Varying a minibinder against a conjugal transfer protein

The surface this binder covers, on a conjugal transfer protein from Enterobacterales, is part helix and part loop, with several phenylalanines among small and polar residues. The binder is a helical protein of 89 residues. All structures and outcomes here are computed, not measured.

Target sequence: MKKYLSVTLMALSISIYSIPTKAADPCQPVLCMWGLVATGSVQDGCSGSVNNYFSQISFKHGKFSASRTEKKRRGWLTNNCPSASPAYVDKIQNKFGRLRFF

Starting binder: QSIKEIMRMMLAEAKSNKQMARFMLAYLAGDEEGIDEGKDKVPKADAGSPMSMFFQYMAQAYARDDKEAIEEMKREIEKLIEALKELLA

Co-folded model of the target and the binder:
């Protein structure tokens, strides 16, 4: 039941933004990353946003910097979607903002 | 969709696209200059590219806190880094 509810909610959100008249929906990054937090899965149409989010990593003195990476990813989310709820952005960043993955 | 298969496909792409190979190595090994040079070449939103499959596997493993998947992924990344270094040497 949780899987169906989460997928249905994400599909409805993605459907609302599926026909842009110009560039992709600027809030799609926040929606996609929140869907990942909420469902544990990358939703249809979200691979680009997920790719862009995790491709952003930053260094200090030649070493991975979790704090600079968090700020870079957070800025990218909020610059694309200034209207995003700070609570959703915070939850995304608390889980992923500092990760290098290896 | 196993991490081993994803890594094999990434290496195959790297063999046919040296620019992508340099980005992969820079990203995985932590070369900031190489990442900045290649960041506009991050795989497109299509789900078919090996790099996109890697990011999705990684994102889901961490989203689910799948410790076994994360540890296997780390071992396979180390192997890919060595293969990329040899390819680009």
């Amino acid at each position: 039941m949780k899987k169906y509810l989460s997928v249905t909610l994400m599909a409805l959100s993605i459907s609302i933004y599926s026909i842009p008249t110009k560039a992709a929906d600027p809030c799609q990054p926040v929606l996609c990353m929140w869907g990942l937090v909420a469902t544990g899965s990358v939703q249809d149409g979200c691979s680009g946003s997920v790719n862009n989010y995790f491709s952003q990593i930053s260094f200090k003195h030649g070493k991975f910097s979790a704090s600079r990476t968090e700020k870079k990813r957070r800025g990218w989310l909020t610059n694309n979607c200034p209207s995003a709820s700070p609570a959703y952005v915070d939850k995304i960043q608390n889980k992923f903002g500092r990760l290098r993955f290896f | 969709q196993s991490i081993k298969e994803i890594m094999r496909m990434m290496l195959a792409e790297a063999k046919s696209n040296k620019q992508m190979a340099r980005f992969m190595l820079a990203y995985l090994a932590g070369d900031e200059e190489g990442i900045d040079e290649g960041k506009d070449k991050v795989p497109k939103a299509d789900a078919g590219s090996p790099m996109s499959m890697f990011f999705q596997y990684m994102a889901q493993a961490y989203a689910r806190d799948d410790k076994e998947a994360i540890e296997e992924m780390k071992r396979e990344i180390e192997k890919l880094i060595e293969a990329l270094k040899e390819l680009l040497a």

Each design makes replacements in the current lead, initially the starting binder, and they carry forward only where noted.

Do E32->D, F55->L and R64->H make a better binder, a worse one or an equivalent? Prediction: a far worse binder. In helix 3, leucine 55 still meets target N51 but misses F54 and S55, which the ring covered. Histidine 64 loses the hydrogen bond to target S41, while loop residue 32 stays against target F59.

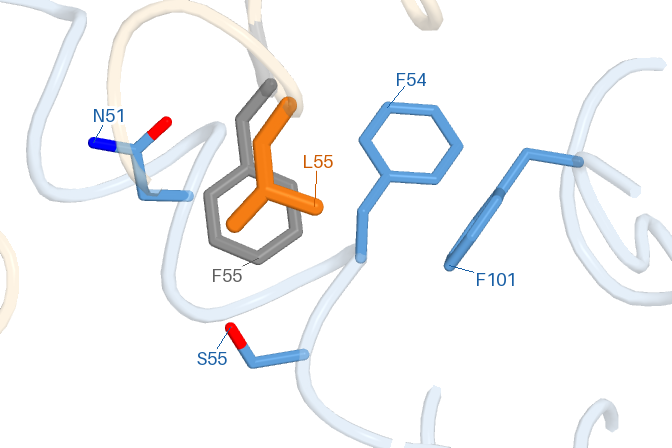
F55->L, with the old side chain gray, the new one orange, and target N51, F54, S55 and F101 blue. Each close-up shows one of several predicted models, with close polar atoms joined by dashes; a bond that most other predictions lack is treated as absent in the text.

Are L28->F and A47->L deleterious to binding? Prediction: no, they are advantageous. Residue 28, in helix 2, moves from target F102 to F101, and its backbone gains a hydrogen bond to target R100. Loop residue 47 makes no lasting contact, though its contribution cannot be separated out. This design becomes the current lead.

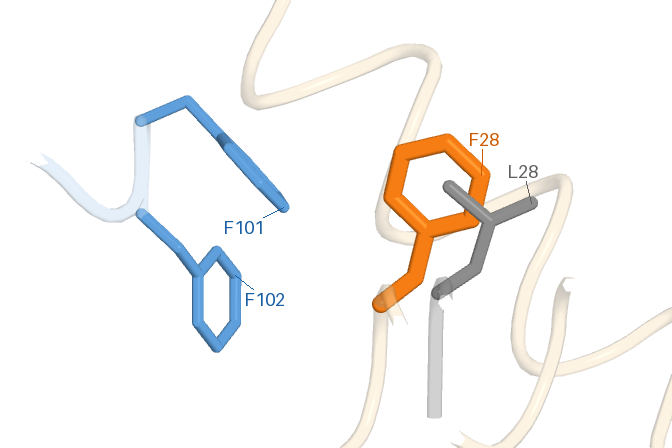
L28->F beside target F101 and F102.

Are E37->F, R64->D and E78->R harmful or helpful? Prediction: harmful, apparently. The short aspartate loses both of arginine's hydrogen bonds, to target S41 and the G40 backbone, a plausible cause. Binder residue 37 stays off the target, and 78 stays against target F102.

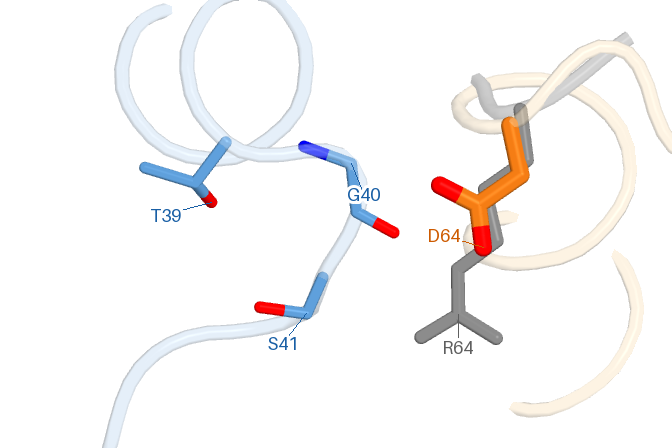
R64->D near target T39, G40 and S41.

What would you expect from Y27->F and A59->M? Prediction: much weaker binding, likely. No reliable bound structure emerges. Phenylalanine lacks the hydroxyl that could bond helix 2 to the target F54 backbone, and methionine may crowd the spot where helix 3's alanine meets target L36 and F54.

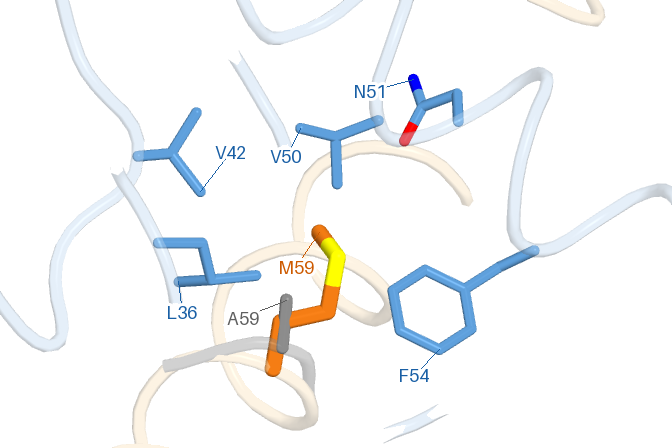
A59->M among target L36, V42, V50 and F54.

Is a design with Y27->G, E37->D and Q60->N better, worse or equivalent? Prediction: worse. Glycine gives up the ring's packing on target S55 and I57, and asparagine 60 retains only its bond to the target V42 backbone. Aspartate 37 reaches target H61, but the binder shifts and its R64 loses both hydrogen bonds.

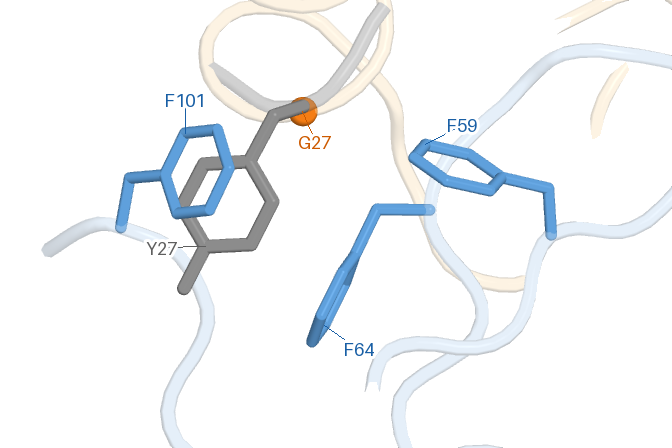
Y27->G near target F59, F64 and F101, with the old binder overlaid on the new pose.

Do S52->T, Q60->A and R64->S impair binding? Prediction: yes, they do. Threonine keeps the hydrogen bond to target N51 and adds packing on target V42 and S47. The short side chains at 60 and 64, however, let go of the target's G40 to V42 loop, which probably outweighs that gain.

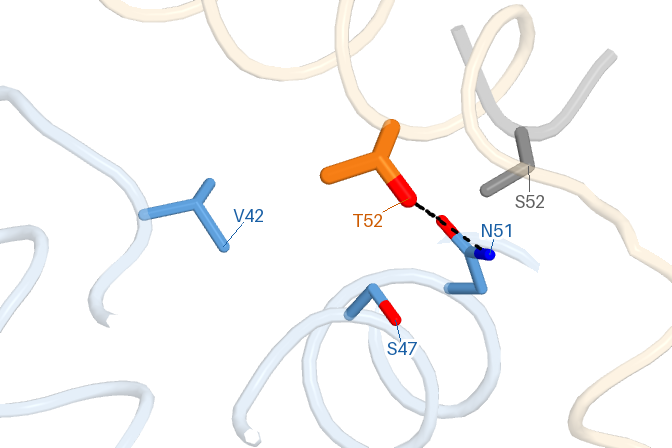
S52->T with target V42, S47 and N51.

Do Y62->Q and K74->F hurt or help? Prediction: they appear to hurt badly. Glutamine 62, in helix 3, bonds to the target K95 backbone but leaves target F101. Phenylalanine 74, in helix 4, adds contact with target R100, while binder F28 loses its bond there. The new contacts may be poor substitutes for tyrosine's aromatic packing.

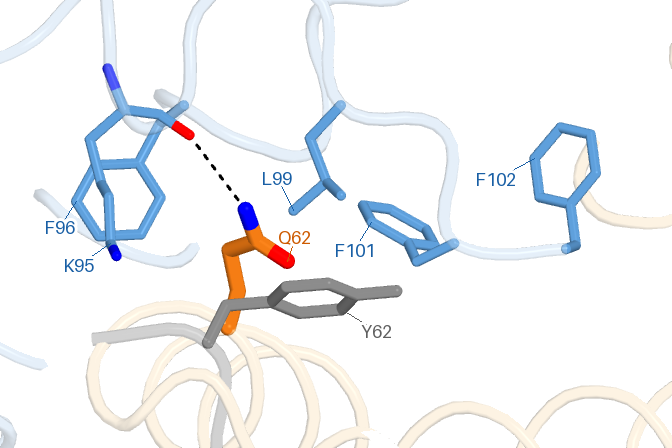
Y62->Q among target K95, F96, L99 and F101.

What should follow from G30->W and A59->F? Prediction: much weaker binding, probably. The binder cannot be placed with confidence. Both replacements put large rings where tiny residues sat, one in a loop and one against target L36 and F54, so crowding is plausible.

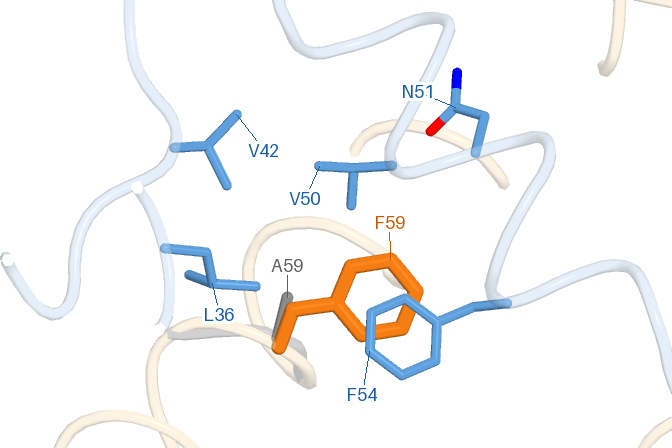
A59->F overlaid on the earlier pose, near target L36, V42, V50 and F54.

How does a design with Q56->F, Y62->F and A63->Q compare? Prediction: a far worse binder. Along helix 3, phenylalanine 56 adds target V50, but residue 62 loses target F101 despite keeping a ring. Glutamine 63 meets target K95 instead of L36, G40 and F96, perhaps because it cannot fit alanine's niche.

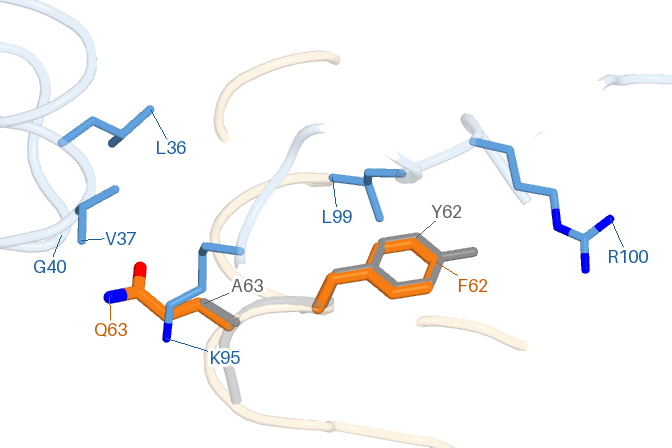
A63->Q and Y62->F near target L36, G40, K95 and L99, with the old binder overlaid on the new pose.

Are F28->R, Y62->M and K74->Y deleterious? Prediction: yes, deleterious. Arginine 28 brings a positive charge close to target R100, where repulsion is likely. All three positions lose their packing against target F101, and the binder shifts.

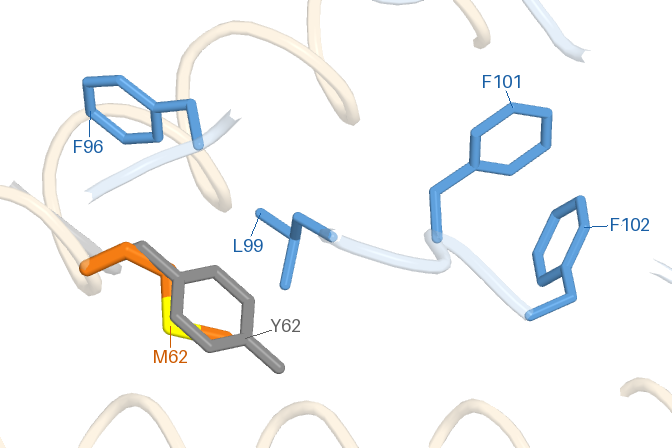
Y62->M beside target F96, L99, F101 and F102.

Are A45->F, D46->P and I77->A harmful or helpful? Prediction: very helpful, apparently. Loop residue 45, previously unengaged, now lies against target S55 and bonds through its backbone to target N51. Proline 46 only grazes the target but may stiffen that loop. Alanine 77 settles against target F101, perhaps letting helix 4 sit closer, and binder Y27 switches its hydrogen bonding from target F54 to R100. No replacement can claim sole credit, and all three join the current lead.

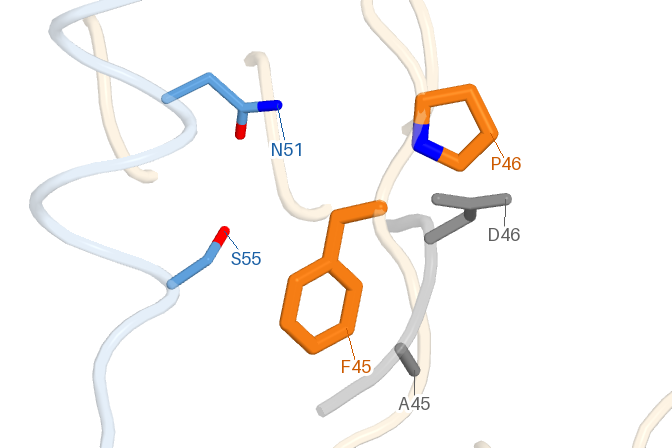
A45->F and D46->P near target N51 and S55, with the old binder overlaid on the new pose.

What would you expect from Y27->Q, F55->Y and A59->V? Prediction: much weaker binding, likely. There is no dependable structure to explain it. Glutamine removes a ring that lay against target I57, F64 and R100, while the other two replacements add bulk beside target F54, where room may be scarce.

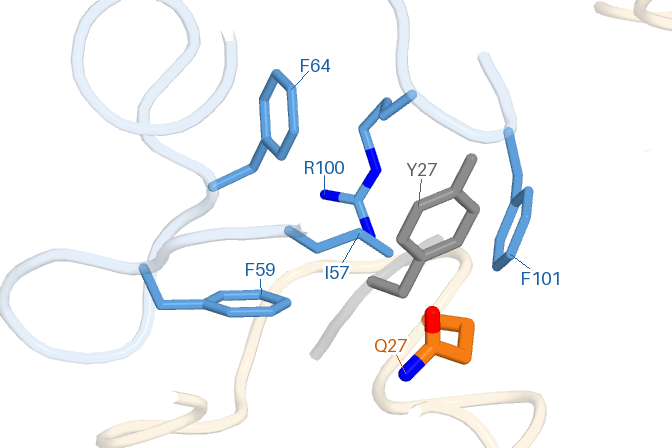
Y27->Q among target I57, F59, F64 and R100.

Do N17->D, F28->L and I35->M leave the binder better, worse or equivalent? Prediction: about equivalent. Leucine 28 keeps the backbone bond to target R100 and the contact with target F101, so a ring seems unnecessary here in this lead. Methionine 35 meets target F59 as isoleucine did, and binder residue 17 stays off the interface. The current lead stands.

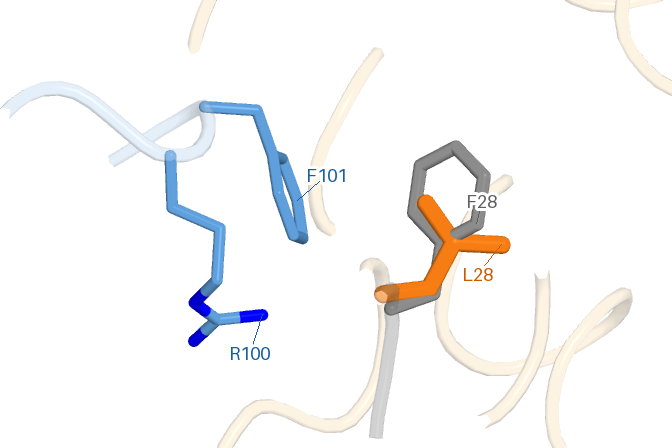
F28->L beside target R100 and F101.

Do L47->F, M58->Y and A59->E damage binding? Prediction: yes, severely. The bound arrangement is uncertain. Glutamate would press a charge against target F54, and tyrosine may fit less easily than flexible methionine among target F54, L99 and F101. Leucine 47's contacts with target S47, G48 and N51 may suffer too.

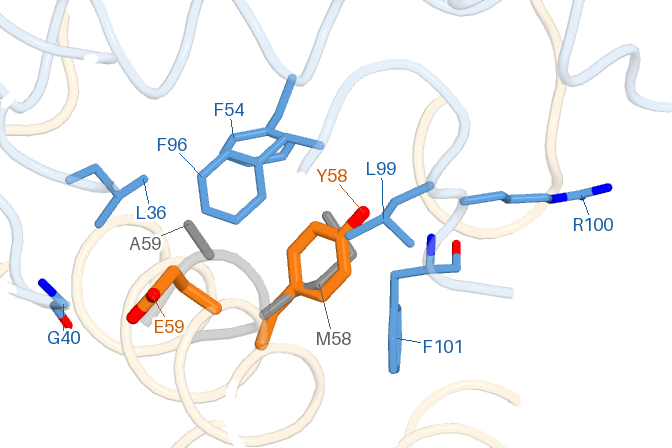
M58->Y and A59->E among target L36, F54, L99 and F101.

Do Y27->F and R64->E hurt or help? Prediction: they appear to hurt. Phenylalanine preserves the ring's packing but loses the hydroxyl's bond to the target R100 backbone. Glutamate still touches target G40 but bonds to neither it nor S41. Either loss could matter.

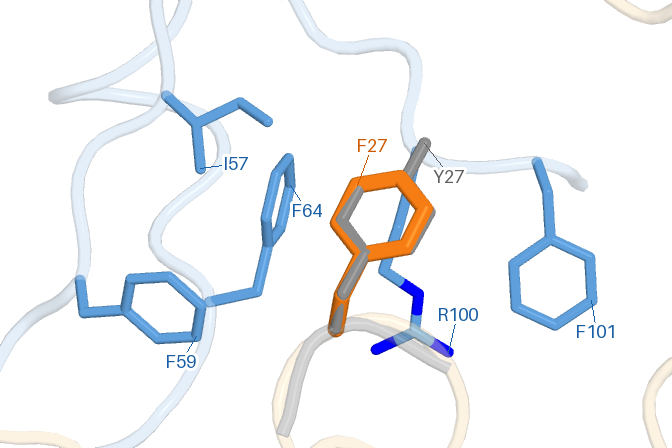
Y27->F among target I57, F59, F64 and R100.

What should follow from Q60->A, R64->K and K74->D? Prediction: much weaker binding, probably. Binder positions 60 and 64 lose all their hydrogen bonds to target G40, S41 and V42, even though lysine keeps the positive charge. Aspartate 74 only brushes target F102, where the longer lysine rested.

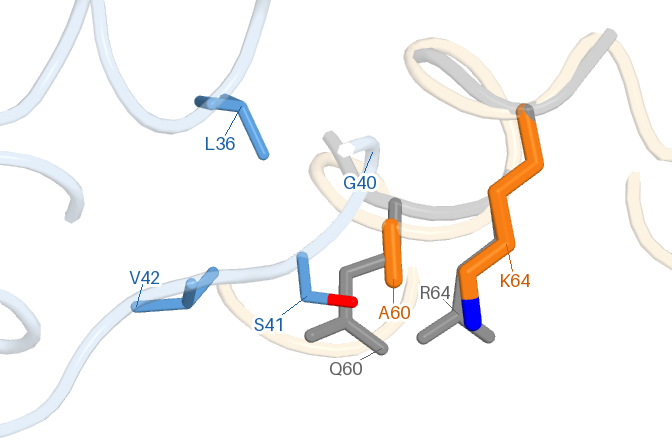
Q60->A and R64->K near target L36, G40, S41 and V42.

Is a design with G30->Q and A59->F better, worse or equivalent? Prediction: far worse. Glutamine 30 reaches target K63, and phenylalanine 59 touches target L36 and F54. Yet binder F55 leaves target S55, and binder Q60 loses its bond to target V42, suggesting that the ring disturbs how helix 3 sits.

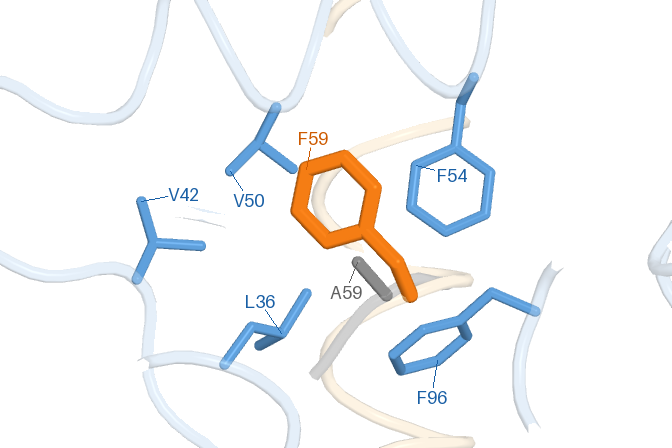
A59->F among target L36, V42, V50, F54 and F96.

The best design overall carries L28->F, A45->F, D46->P, A47->L and I77->A. It is predicted to bind far better than the start, with a confidently modelled interface.

Final binder: QSIKEIMRMMLAEAKSNKQMARFMLAYFAGDEEGIDEGKDKVPKFPLGSPMSMFFQYMAQAYARDDKEAIEEMKREAEKLIEALKELLA

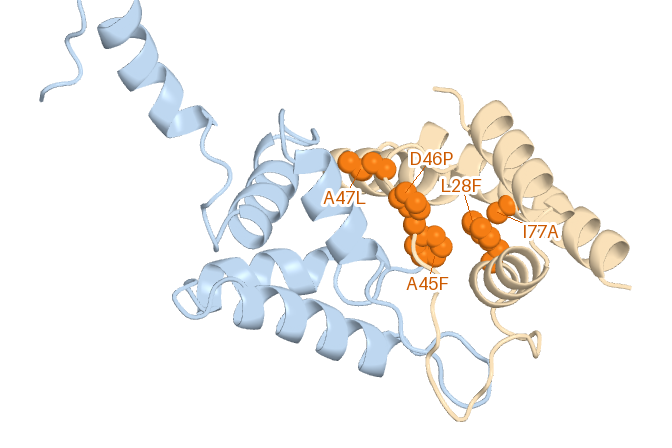
The final complex, with the target pale blue, the binder pale orange, and side chains that differ from the start as orange spheres.

What does this target want? Because replacements come in groups, each position's role is an inference. The predictions favor a hydrophobic face on helix 3, with binder F55, M58 and Y62 covering target F54, L99 and F101, and small alanines at 59 and 63. Beside these, they favor the long hydrogen bonding side chains of binder Q60 and R64, which reach the target's G40 to V42 loop.

Around that core, the predictions favor tyrosine at binder position 27, for both ring and hydroxyl, either leucine or phenylalanine at 28, and the combination of F45, P46 and A77. They argue against a positive charge at 28, near target R100, and most consistently against enlarging binder A59 or replacing binder R64, since every design that does either is predicted to bind worse.